Side-chain replacements in a nanobody against a DUF370 protein

The surface covered by this nanobody lay where a helical stretch of the target, a DUF370 domain-containing protein from Bacillota, met several of its strands. It offered aromatic and aliphatic side chains, bordered by acidic residues and by loops with exposed backbone. Nothing here was measured: all structures and outcomes came from computational prediction.

Target sequence: MFLHLGNDKLVPLREVIALFDLTETNAALNNDFLQMAKEAGFMIELTDEPVSCVITDKTIYLSPVSCGTLKARAEKRSWGM

Starting nanobody sequence: EVQLVESGGGVVQPGGSLRLSCVASRITFGLLFMAWYRQTPGNQRDWLATIMKGGRTGYADSVKGRFTVSRDNAKNTVYLQMNSLRPEDTALYYCRDAITGYWGQGTLVTVSS

The predicted pose of the binder on its target:
């Protein structure tokens, strides 16, 4: 059971903790969080134009796939398999 | 808003050890990304160590091998074990929730002979 993050990246769905929309003004994700995650070595940038931030147990992904699409992919109902 | 309270600071001799604790309440995101910083007078806060909820850790070169960050998720607590302390480790130590950007109030560590 994996979540497709775009750019051929799959992560185990059970490891996904949180999704943040990078296209919104959102006080919940502070301005220097991404820089610190990059400096700590926890970040993988899947694209140079990310629209979402996916937090897993051990890694932070910057993804080209929207939060709405990622939520739909993560739901247990079939999406055309 | 998350509230963070650091404790465990004090005065130790060079070569000594201290364990700092950071207890969190009013948690919004389950302490997903927690960090320790320190600050000396007249300087910006320096990043020391980070721990993710899954336990992955990262350290600044200045403390690697001497400091260990850990967490107890059942107690909403993050720890910093500081060994082989040096006078230059004297600072105000802060816990931070890196997701929200909130800081604790700090706990003072003094390393002197």
């Amino acid at each position: 059971m994996f979540l497709h993050l775009g750019n051929d990246k799959l992560v185990p769905l059970r490891e996904v903790i949180a999704l943040f929309d990078l296209t919104e003004t959102n006080a919940a994700l502070n301005n220097d969080f991404l820089q610190m995650a990059k400096e700590a070595g926890f970040m993988i940038e899947l694209t140079d134009e990310p629209v979402s931030c996916v937090i897993t147990d051990k890694t932070i992904y910057l993804s080209p796939v929207s939060c709405g699409t990622l939520k739909a992919r993560a739901e247990k109902r079939s999406w055309g398999m | 808003e998350v509230q963070l309270v650091e404790s465990g600071g004090g005065v130790v001799q060079p070569g000594g050890s201290l364990r700092l604790s950071c207890v969190a309440s009013r948690i919004t995101f389950g302490l997903l990304f927690m960090a320790w910083y320190r600050q000396t007078p007249g300087n910006q806060r320096d990043w020391l160590a980070t721990i993710m909820k899954g336990g992955r850790t990262g350290y600044a070169d200045s403390v690697k091998g001497r400091f260990t960050v850990s967490r107890d998720n059942a107690k909403n607590t993050v720890y910093l074990q500081m060994n082989s302390l040096r006078p230059e480790d004297t600072a105000l130590y802060y816990c931070r929730d890196a997701i929200t950007g909130y800081w604790g109030q700090g706990t003072l560590v003094t390393v002197s002979s």

Residues are numbered sequentially along each chain, not by an antibody scheme. All three binding loops of the nanobody, CDR1, CDR2 and CDR3, touched the target at the outset, as did the framework residue Trp47. Every replacement was made in the nanobody, and each variant was compared with the parent sequence, meaning the best design up to that point.

1. Lysine in place of Phe29 in CDR1, together with tyrosine in place of Gly58 in CDR2, was predicted to destabilize the complex. Phe29 had rested against target Phe20 and Ala28, while Gly58 had only grazed target Phe42. The variant could not be placed reliably on the target. Either a charge at a nonpolar contact or a ring where there had been no side chain might have been responsible.

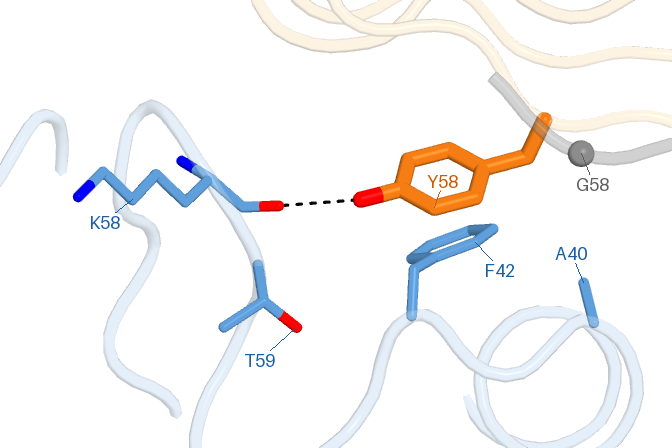
Tyrosine in place of Gly58 is shown near target Ala40, Phe42, Lys58 and Thr59, with the old residue in gray, the new one in orange and the target's residues in blue. Each close-up shows one of several predicted models, with close polar atoms joined by dashes; the text follows the consensus of the predictions, so the two can differ.

2. With tryptophan in place of Arg56 in CDR2, predicted affinity was lower. The arginine had hydrogen-bonded to the backbone of target Gly41 and Lys58 while lying against Phe42, and no dependable binding position emerged without it. Tryptophan has a broad face but only one hydrogen-bond donor in its side chain, so it probably could not bridge the two loops.

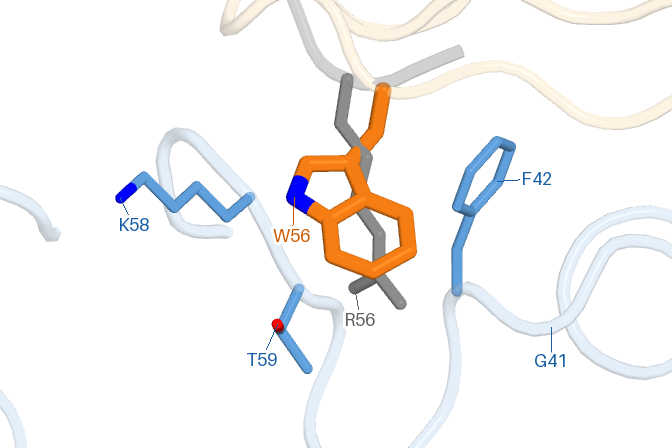
Tryptophan in place of Arg56 appears with target Gly41, Phe42, Lys58 and Thr59.

3. Glutamine in place of Thr50 in CDR2 was expected to hurt. The short, branched threonine had sat against target Phe42, whereas the variant's position on the target was uncertain. A longer side chain ending in a polar amide may have fitted poorly beside that ring.

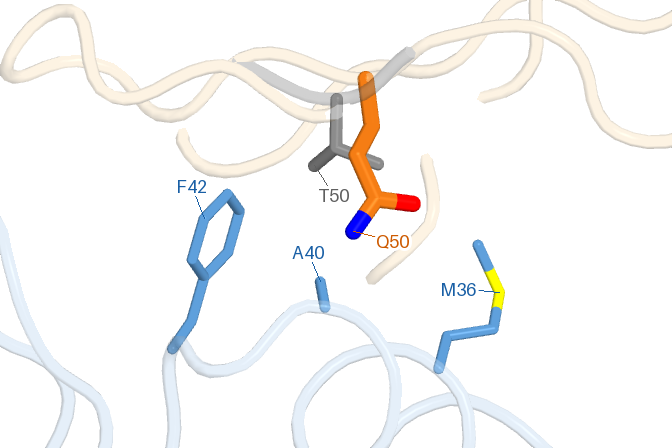
Glutamine in place of Thr50 is drawn among target Met36, Ala40 and Phe42.

4. Leucine in place of Gly101 in CDR3 was predicted to be neutral. Both residues merely brushed target Asn30. Contacts shifted elsewhere: nanobody Trp47 reached target Met36 and Glu39, for example, while nanobody Ala98 lost its backbone hydrogen bond to Asn30. With no net gain, the parent sequence stayed as it was.

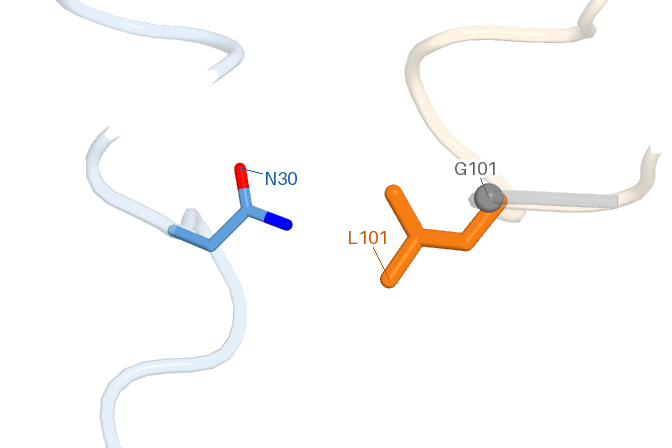
Leucine in place of Gly101 is shown near target Asn30, with the old nanobody laid onto the new pose.

5. Glutamate in place of Thr50 was predicted to be deleterious. The threonine's contact with target Phe42 gave way to a complex too uncertain to interpret. Burying a carboxylate beside nonpolar residues is costly, although the result with uncharged glutamine suggested that size mattered too.

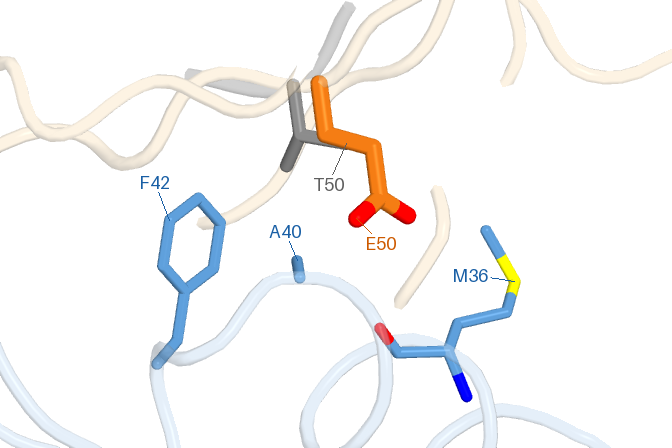
Glutamate in place of Thr50 appears with target Met36, Ala40 and Phe42.

6. Tryptophan in place of Thr50 and lysine in place of Met52, both in CDR2, lowered predicted affinity. Both original residues had touched target Phe42, and the methionine had also extended along Lys58, Thr59 and Ile60. The variant found no clear seat on the target. Crowding at position 50 and a positive charge near target Lys58 were both plausible causes, and this pair could not distinguish them.

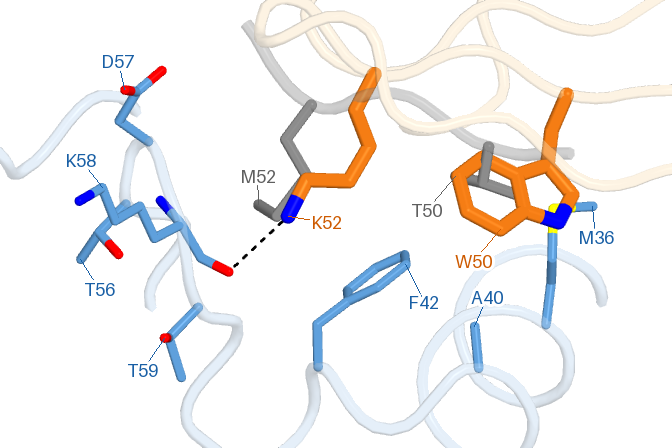
Tryptophan in place of Thr50 and lysine in place of Met52 are drawn with target residues including Met36, Phe42, Lys58 and Thr59.

7. Asparagine in place of Gly101 was predicted to stabilize the complex. Like the glycine, it made only glancing contact with target Asn30. Nanobody Trp47 gained target Met36 and Glu39, and nanobody Ala98 met target Phe33 but lost its hydrogen bond to Asn30. Leucine had caused similar shifts without benefit, so the contacts did not explain the gain. Asn101 was carried forward in the new parent sequence.

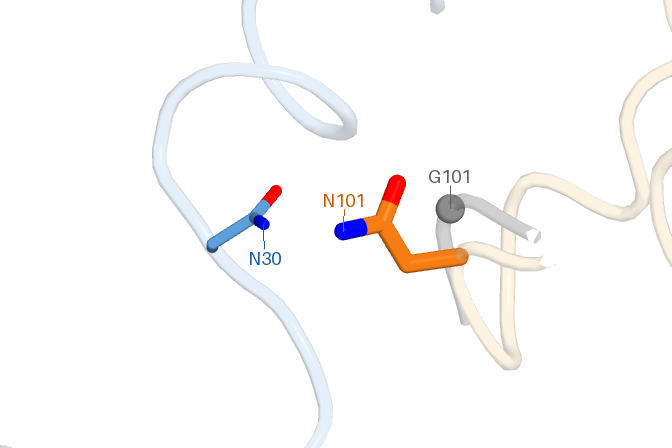
Asparagine in place of Gly101 is shown beside target Asn30.

8. Predicted affinity fell with asparagine in place of Gly58. Where glycine had hardly touched target Ala40 and Phe42, asparagine hydrogen-bonded to the Ala40 backbone and leaned on Phe42. However, nanobody Trp47 lost target Met36, Glu39 and Ala40. The new side chain seemed to earn its contacts by pushing the target helix away from that tryptophan.

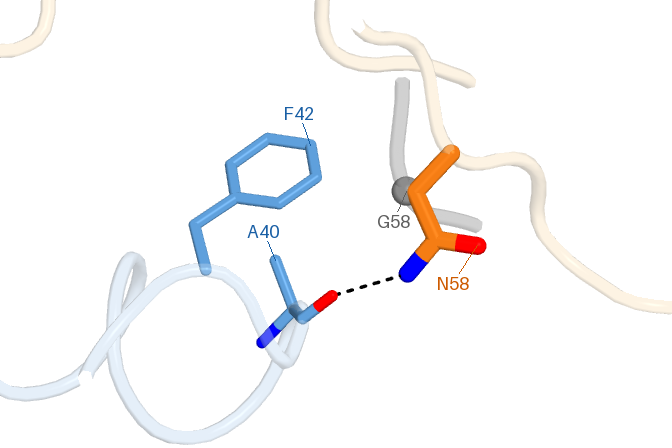
Asparagine in place of Gly58 appears with target Ala40 and Phe42.

9. Valine in place of Gly58 was predicted to destabilize the complex severely. Glycine had allowed a close approach to target Ala40 and Phe42, but with valine no trustworthy arrangement was found. Since both polar and nonpolar side chains had now cost something here, the likely limit was space, or a backbone shape that suits glycine.

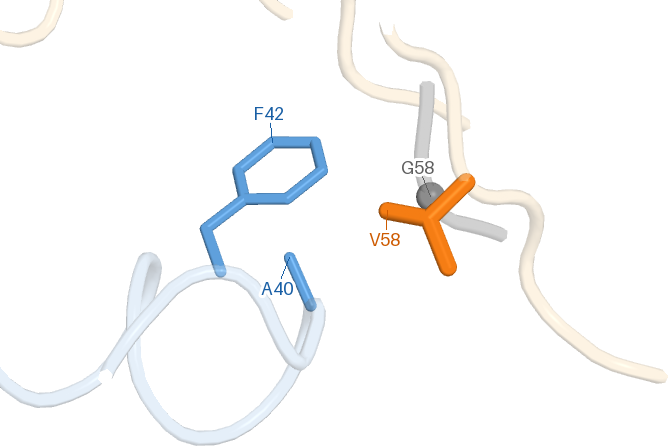
Valine in place of Gly58 is drawn next to target Ala40 and Phe42.

10. Glutamate in place of Thr50, this time alongside Asn101, gave much lower predicted affinity. In this parent sequence the threonine touched target Met36 as well as Phe42, and the variant again lacked a well-defined binding position. A long, charged side chain appeared ill suited to the space between these nonpolar residues.

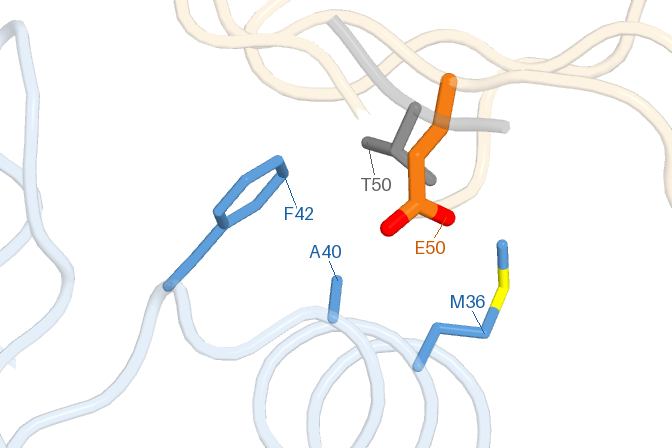
Glutamate in place of Thr50 is shown among target Met36, Ala40 and Phe42.

11. Tyrosine in place of Arg96 in CDR3 was expected to hurt binding. The arginine had formed a salt bridge with Asp32 on the target helix, whereas the tyrosine kept no consistent contact with the target. An uncharged ring could not offer the same pairing, which probably accounted for the loss.

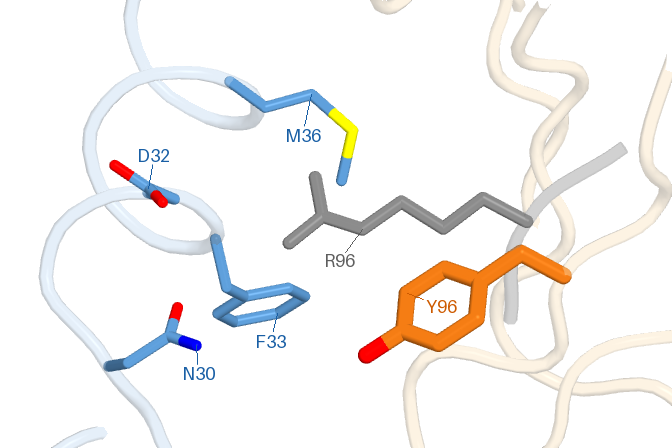
Tyrosine in place of Arg96 appears with target Asn30, Asp32, Phe33 and Met36.

12. Phenylalanine in place of Met52 was predicted to be deleterious. The ring kept methionine's contacts with target Phe42, Lys58 and Thr59 and added Asp57 and Ile60. Nearby, though, nanobody Gly54 lost its backbone-to-backbone hydrogen bond with target Asp57. The rigid ring may have held CDR2 away from that loop, where flexible methionine had let the backbones meet.

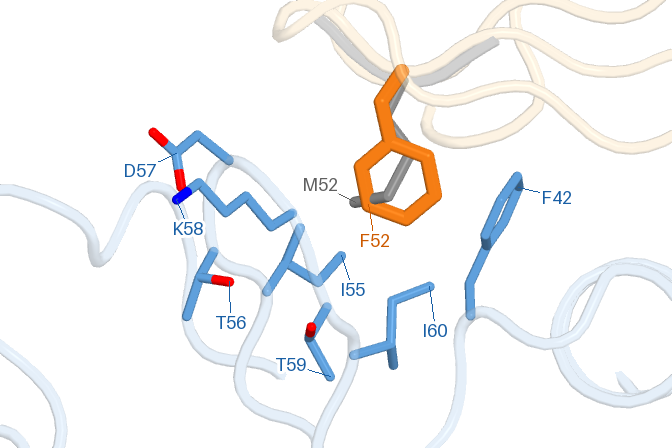
Phenylalanine in place of Met52 is drawn with target residues including Phe42, Asp57, Lys58, Thr59 and Ile60.

13. Asparagine in place of Gly58, combined with valine in place of Ile99 in CDR3, was predicted to destabilize the complex. Valine preserved isoleucine's contact with target Phe33. Asn58 pressed against target Ala40, and nanobody Trp47 again lost Met36, Glu39 and Ala40. This resembled the effect of Asn58 alone, so the valine's own contribution remained unclear.

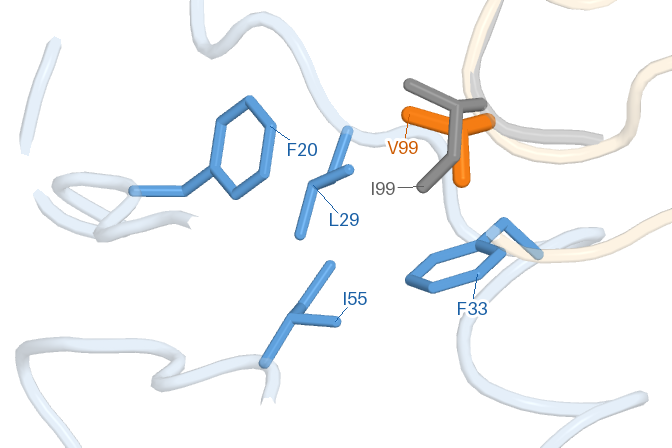
Valine in place of Ile99 is shown with target Phe20, Leu29, Phe33 and Ile55.

14. Alanine in place of Leu32 and leucine in place of Phe33, both in the nanobody's CDR1, were predicted to be beneficial. Ala32 still touched target Ile17. Leu33 retained target Phe33, Met36, Phe42 and Ile60, giving up only Ala37. Nanobody Phe29 gained target Ile17 and Ala18, and Met52 regained target Ile60, while Ile99 left target Phe33. Smaller nonpolar side chains may have let the loop settle better, though neither replacement could be credited alone. Both entered the parent sequence.

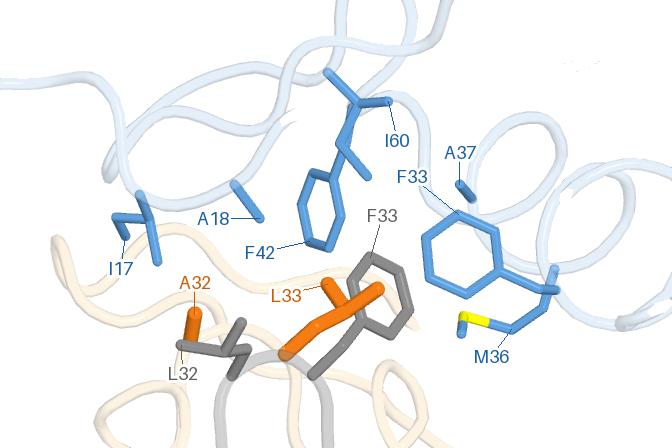
Alanine in place of Leu32 and leucine in place of Phe33 appear with target residues including Ile17, Phe33, Met36, Phe42 and Ile60.

15. Tryptophan in place of Thr50, now on its own, was expected to hurt badly. Threonine had lain against target Met36 and Phe42, while the indole reached target Phe33, Ala37 and Phe42. Nanobody Leu33 lost target Met36 and Phe42, apparently displaced. Taken with glutamine and glutamate, this suggested that larger residues fitted poorly here whatever their polarity.

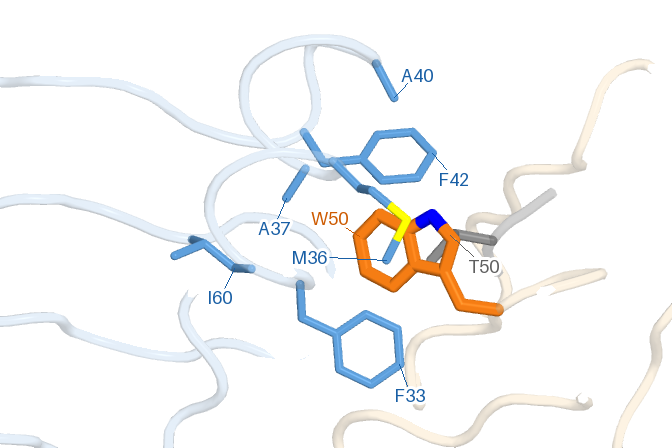
Tryptophan in place of Thr50 is drawn among target Phe33, Met36, Ala37, Ala40, Phe42 and Ile60.

16. With glutamate in place of Leu33 and glutamine in place of Met52, predicted affinity dropped sharply. The two original side chains had shared target Phe42 and Ile60, and the variant could not be positioned with any assurance. Polar groups probably suited this oily patch poorly, but the cost could not be divided between the replacements.

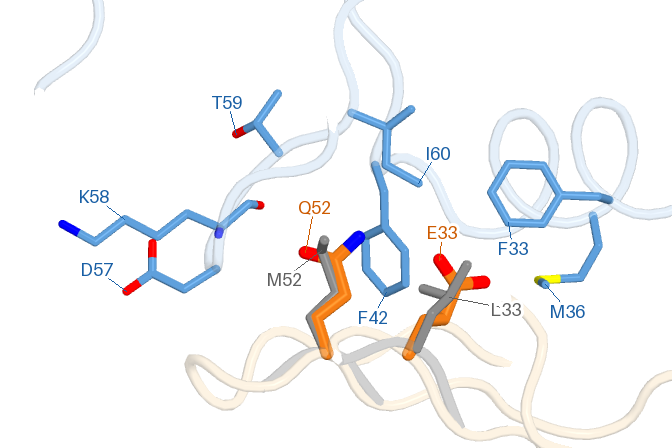
Glutamate in place of Leu33 and glutamine in place of Met52 are shown with target residues including Phe33, Phe42 and Ile60, with the variant laid onto the earlier design's pose.

17. Isoleucine in place of Ala98 in CDR3 was predicted to be deleterious. It kept alanine's contact with target Phe33 and added Met36. At the same time, nanobody Leu33 lost Met36 and nanobody Met52 lost target Ile60. The bigger side chain seemed to compete for surface that was already covered.

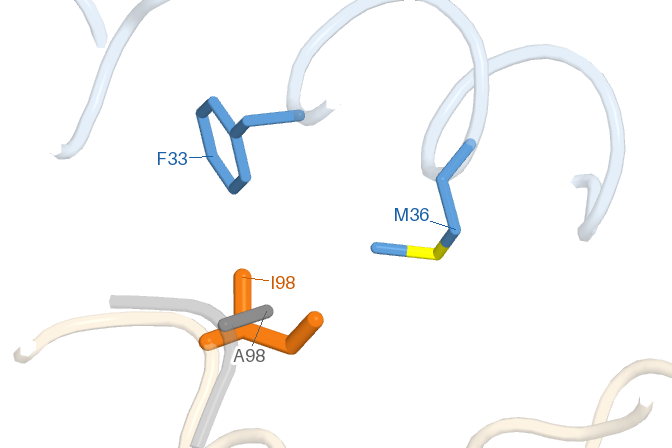
Isoleucine in place of Ala98 appears beside target Phe33 and Met36.

18. Tyrosine in place of Gly58, without a second replacement, gave far lower predicted affinity. Unlike the glycine, it lay firmly against target Gly41 and Phe42, and it hydrogen-bonded to the backbone of target Lys58. Yet nanobody Leu33 lost target Met36 and Phe42, and Trp47 lost target Glu39. As with asparagine, good local contacts appeared to come at the expense of the surrounding fit.

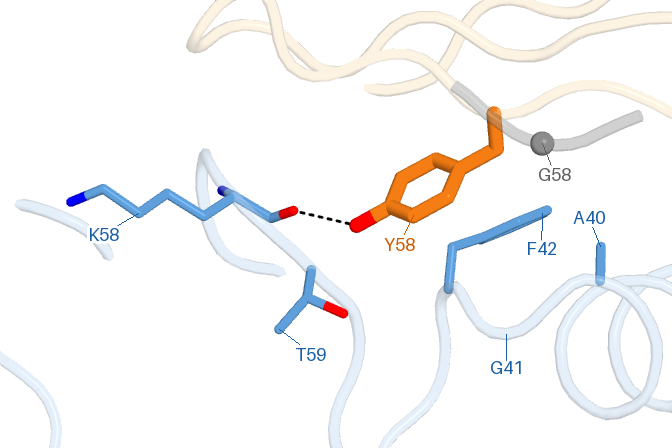
Tyrosine in place of Gly58 is drawn with target Ala40, Gly41, Phe42, Lys58 and Thr59.

19. Isoleucine in place of Phe29 was predicted to stabilize the complex. The ring had covered target Ile17 and Ala18, whereas isoleucine only skimmed Ile17, and nanobody Ile99 took up contact with Ala18. Nanobody Leu33 lost target Met36, Phe42 and Ile60. Removing the ring may have made room for CDR3, but the contacts gave no clear account of the gain. The replacement was kept.

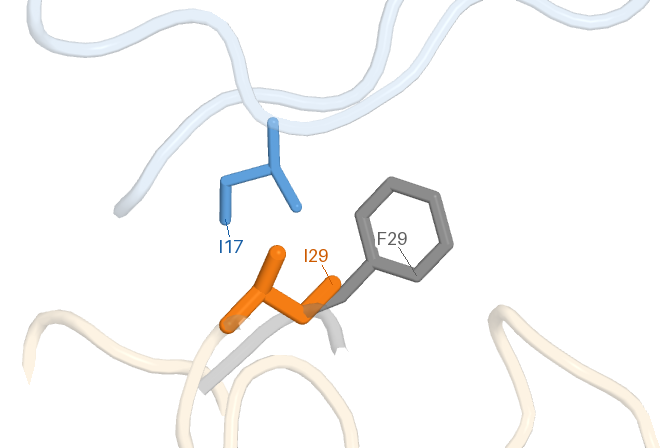
Isoleucine in place of Phe29 is shown near target Ile17, with the old nanobody laid onto the new pose.

That last variant was the best overall, carrying Ile29, Ala32, Leu33 and Asn101. Its predicted affinity was much higher than that of the starting nanobody, although its modelled interface was only moderately certain.

Final nanobody sequence: EVQLVESGGGVVQPGGSLRLSCVASRITIGLALMAWYRQTPGNQRDWLATIMKGGRTGYADSVKGRFTVSRDNAKNTVYLQMNSLRPEDTALYYCRDAITNYWGQGTLVTVSS

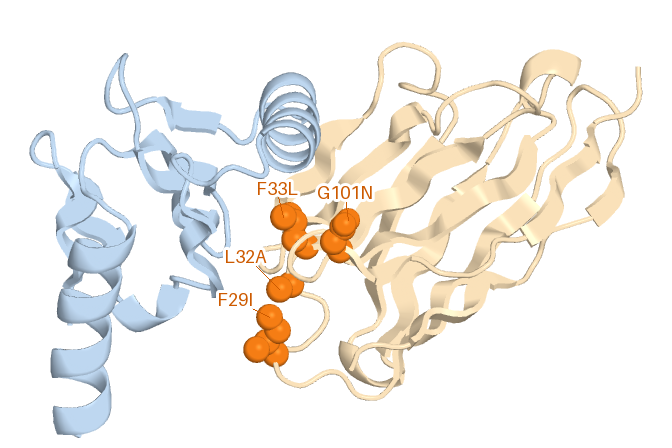
The whole final complex is shown with the target in pale blue, the nanobody in pale orange and the side chains that differ from the start as orange spheres.

Against this target, the predictions favored a close CDR2 fit around target Phe42. That meant a small residue such as threonine at nanobody position 50, flexible nonpolar methionine at 52, and glycine at 58, which left the framework's Trp47 free to lie along target Met36, Glu39 and Ala40. They also favored keeping the polar anchors: nanobody Arg56 to the backbone of target Gly41 and Lys58, nanobody Gly54 to the backbone of target Asp57, and nanobody Arg96 to the carboxylate of target Asp32.

Over the target's Ile17, Ala18, Phe33 and Ile55, the preferred nanobody side chains were aliphatic: Ile29, the pair Ala32 and Leu33, Ala98 and Ile99. Asparagine was favored at 101, for reasons that stayed unclear. The changes to avoid, by these predictions, were extra bulk at 50, 58 or 98, a rigid ring at 52, aromatic replacements for the anchoring arginines, and long polar or charged side chains facing the nonpolar patch. A side chain that gained contacts often cost its neighbors theirs, so the predictions favored the fit of the whole interface over that of any one residue.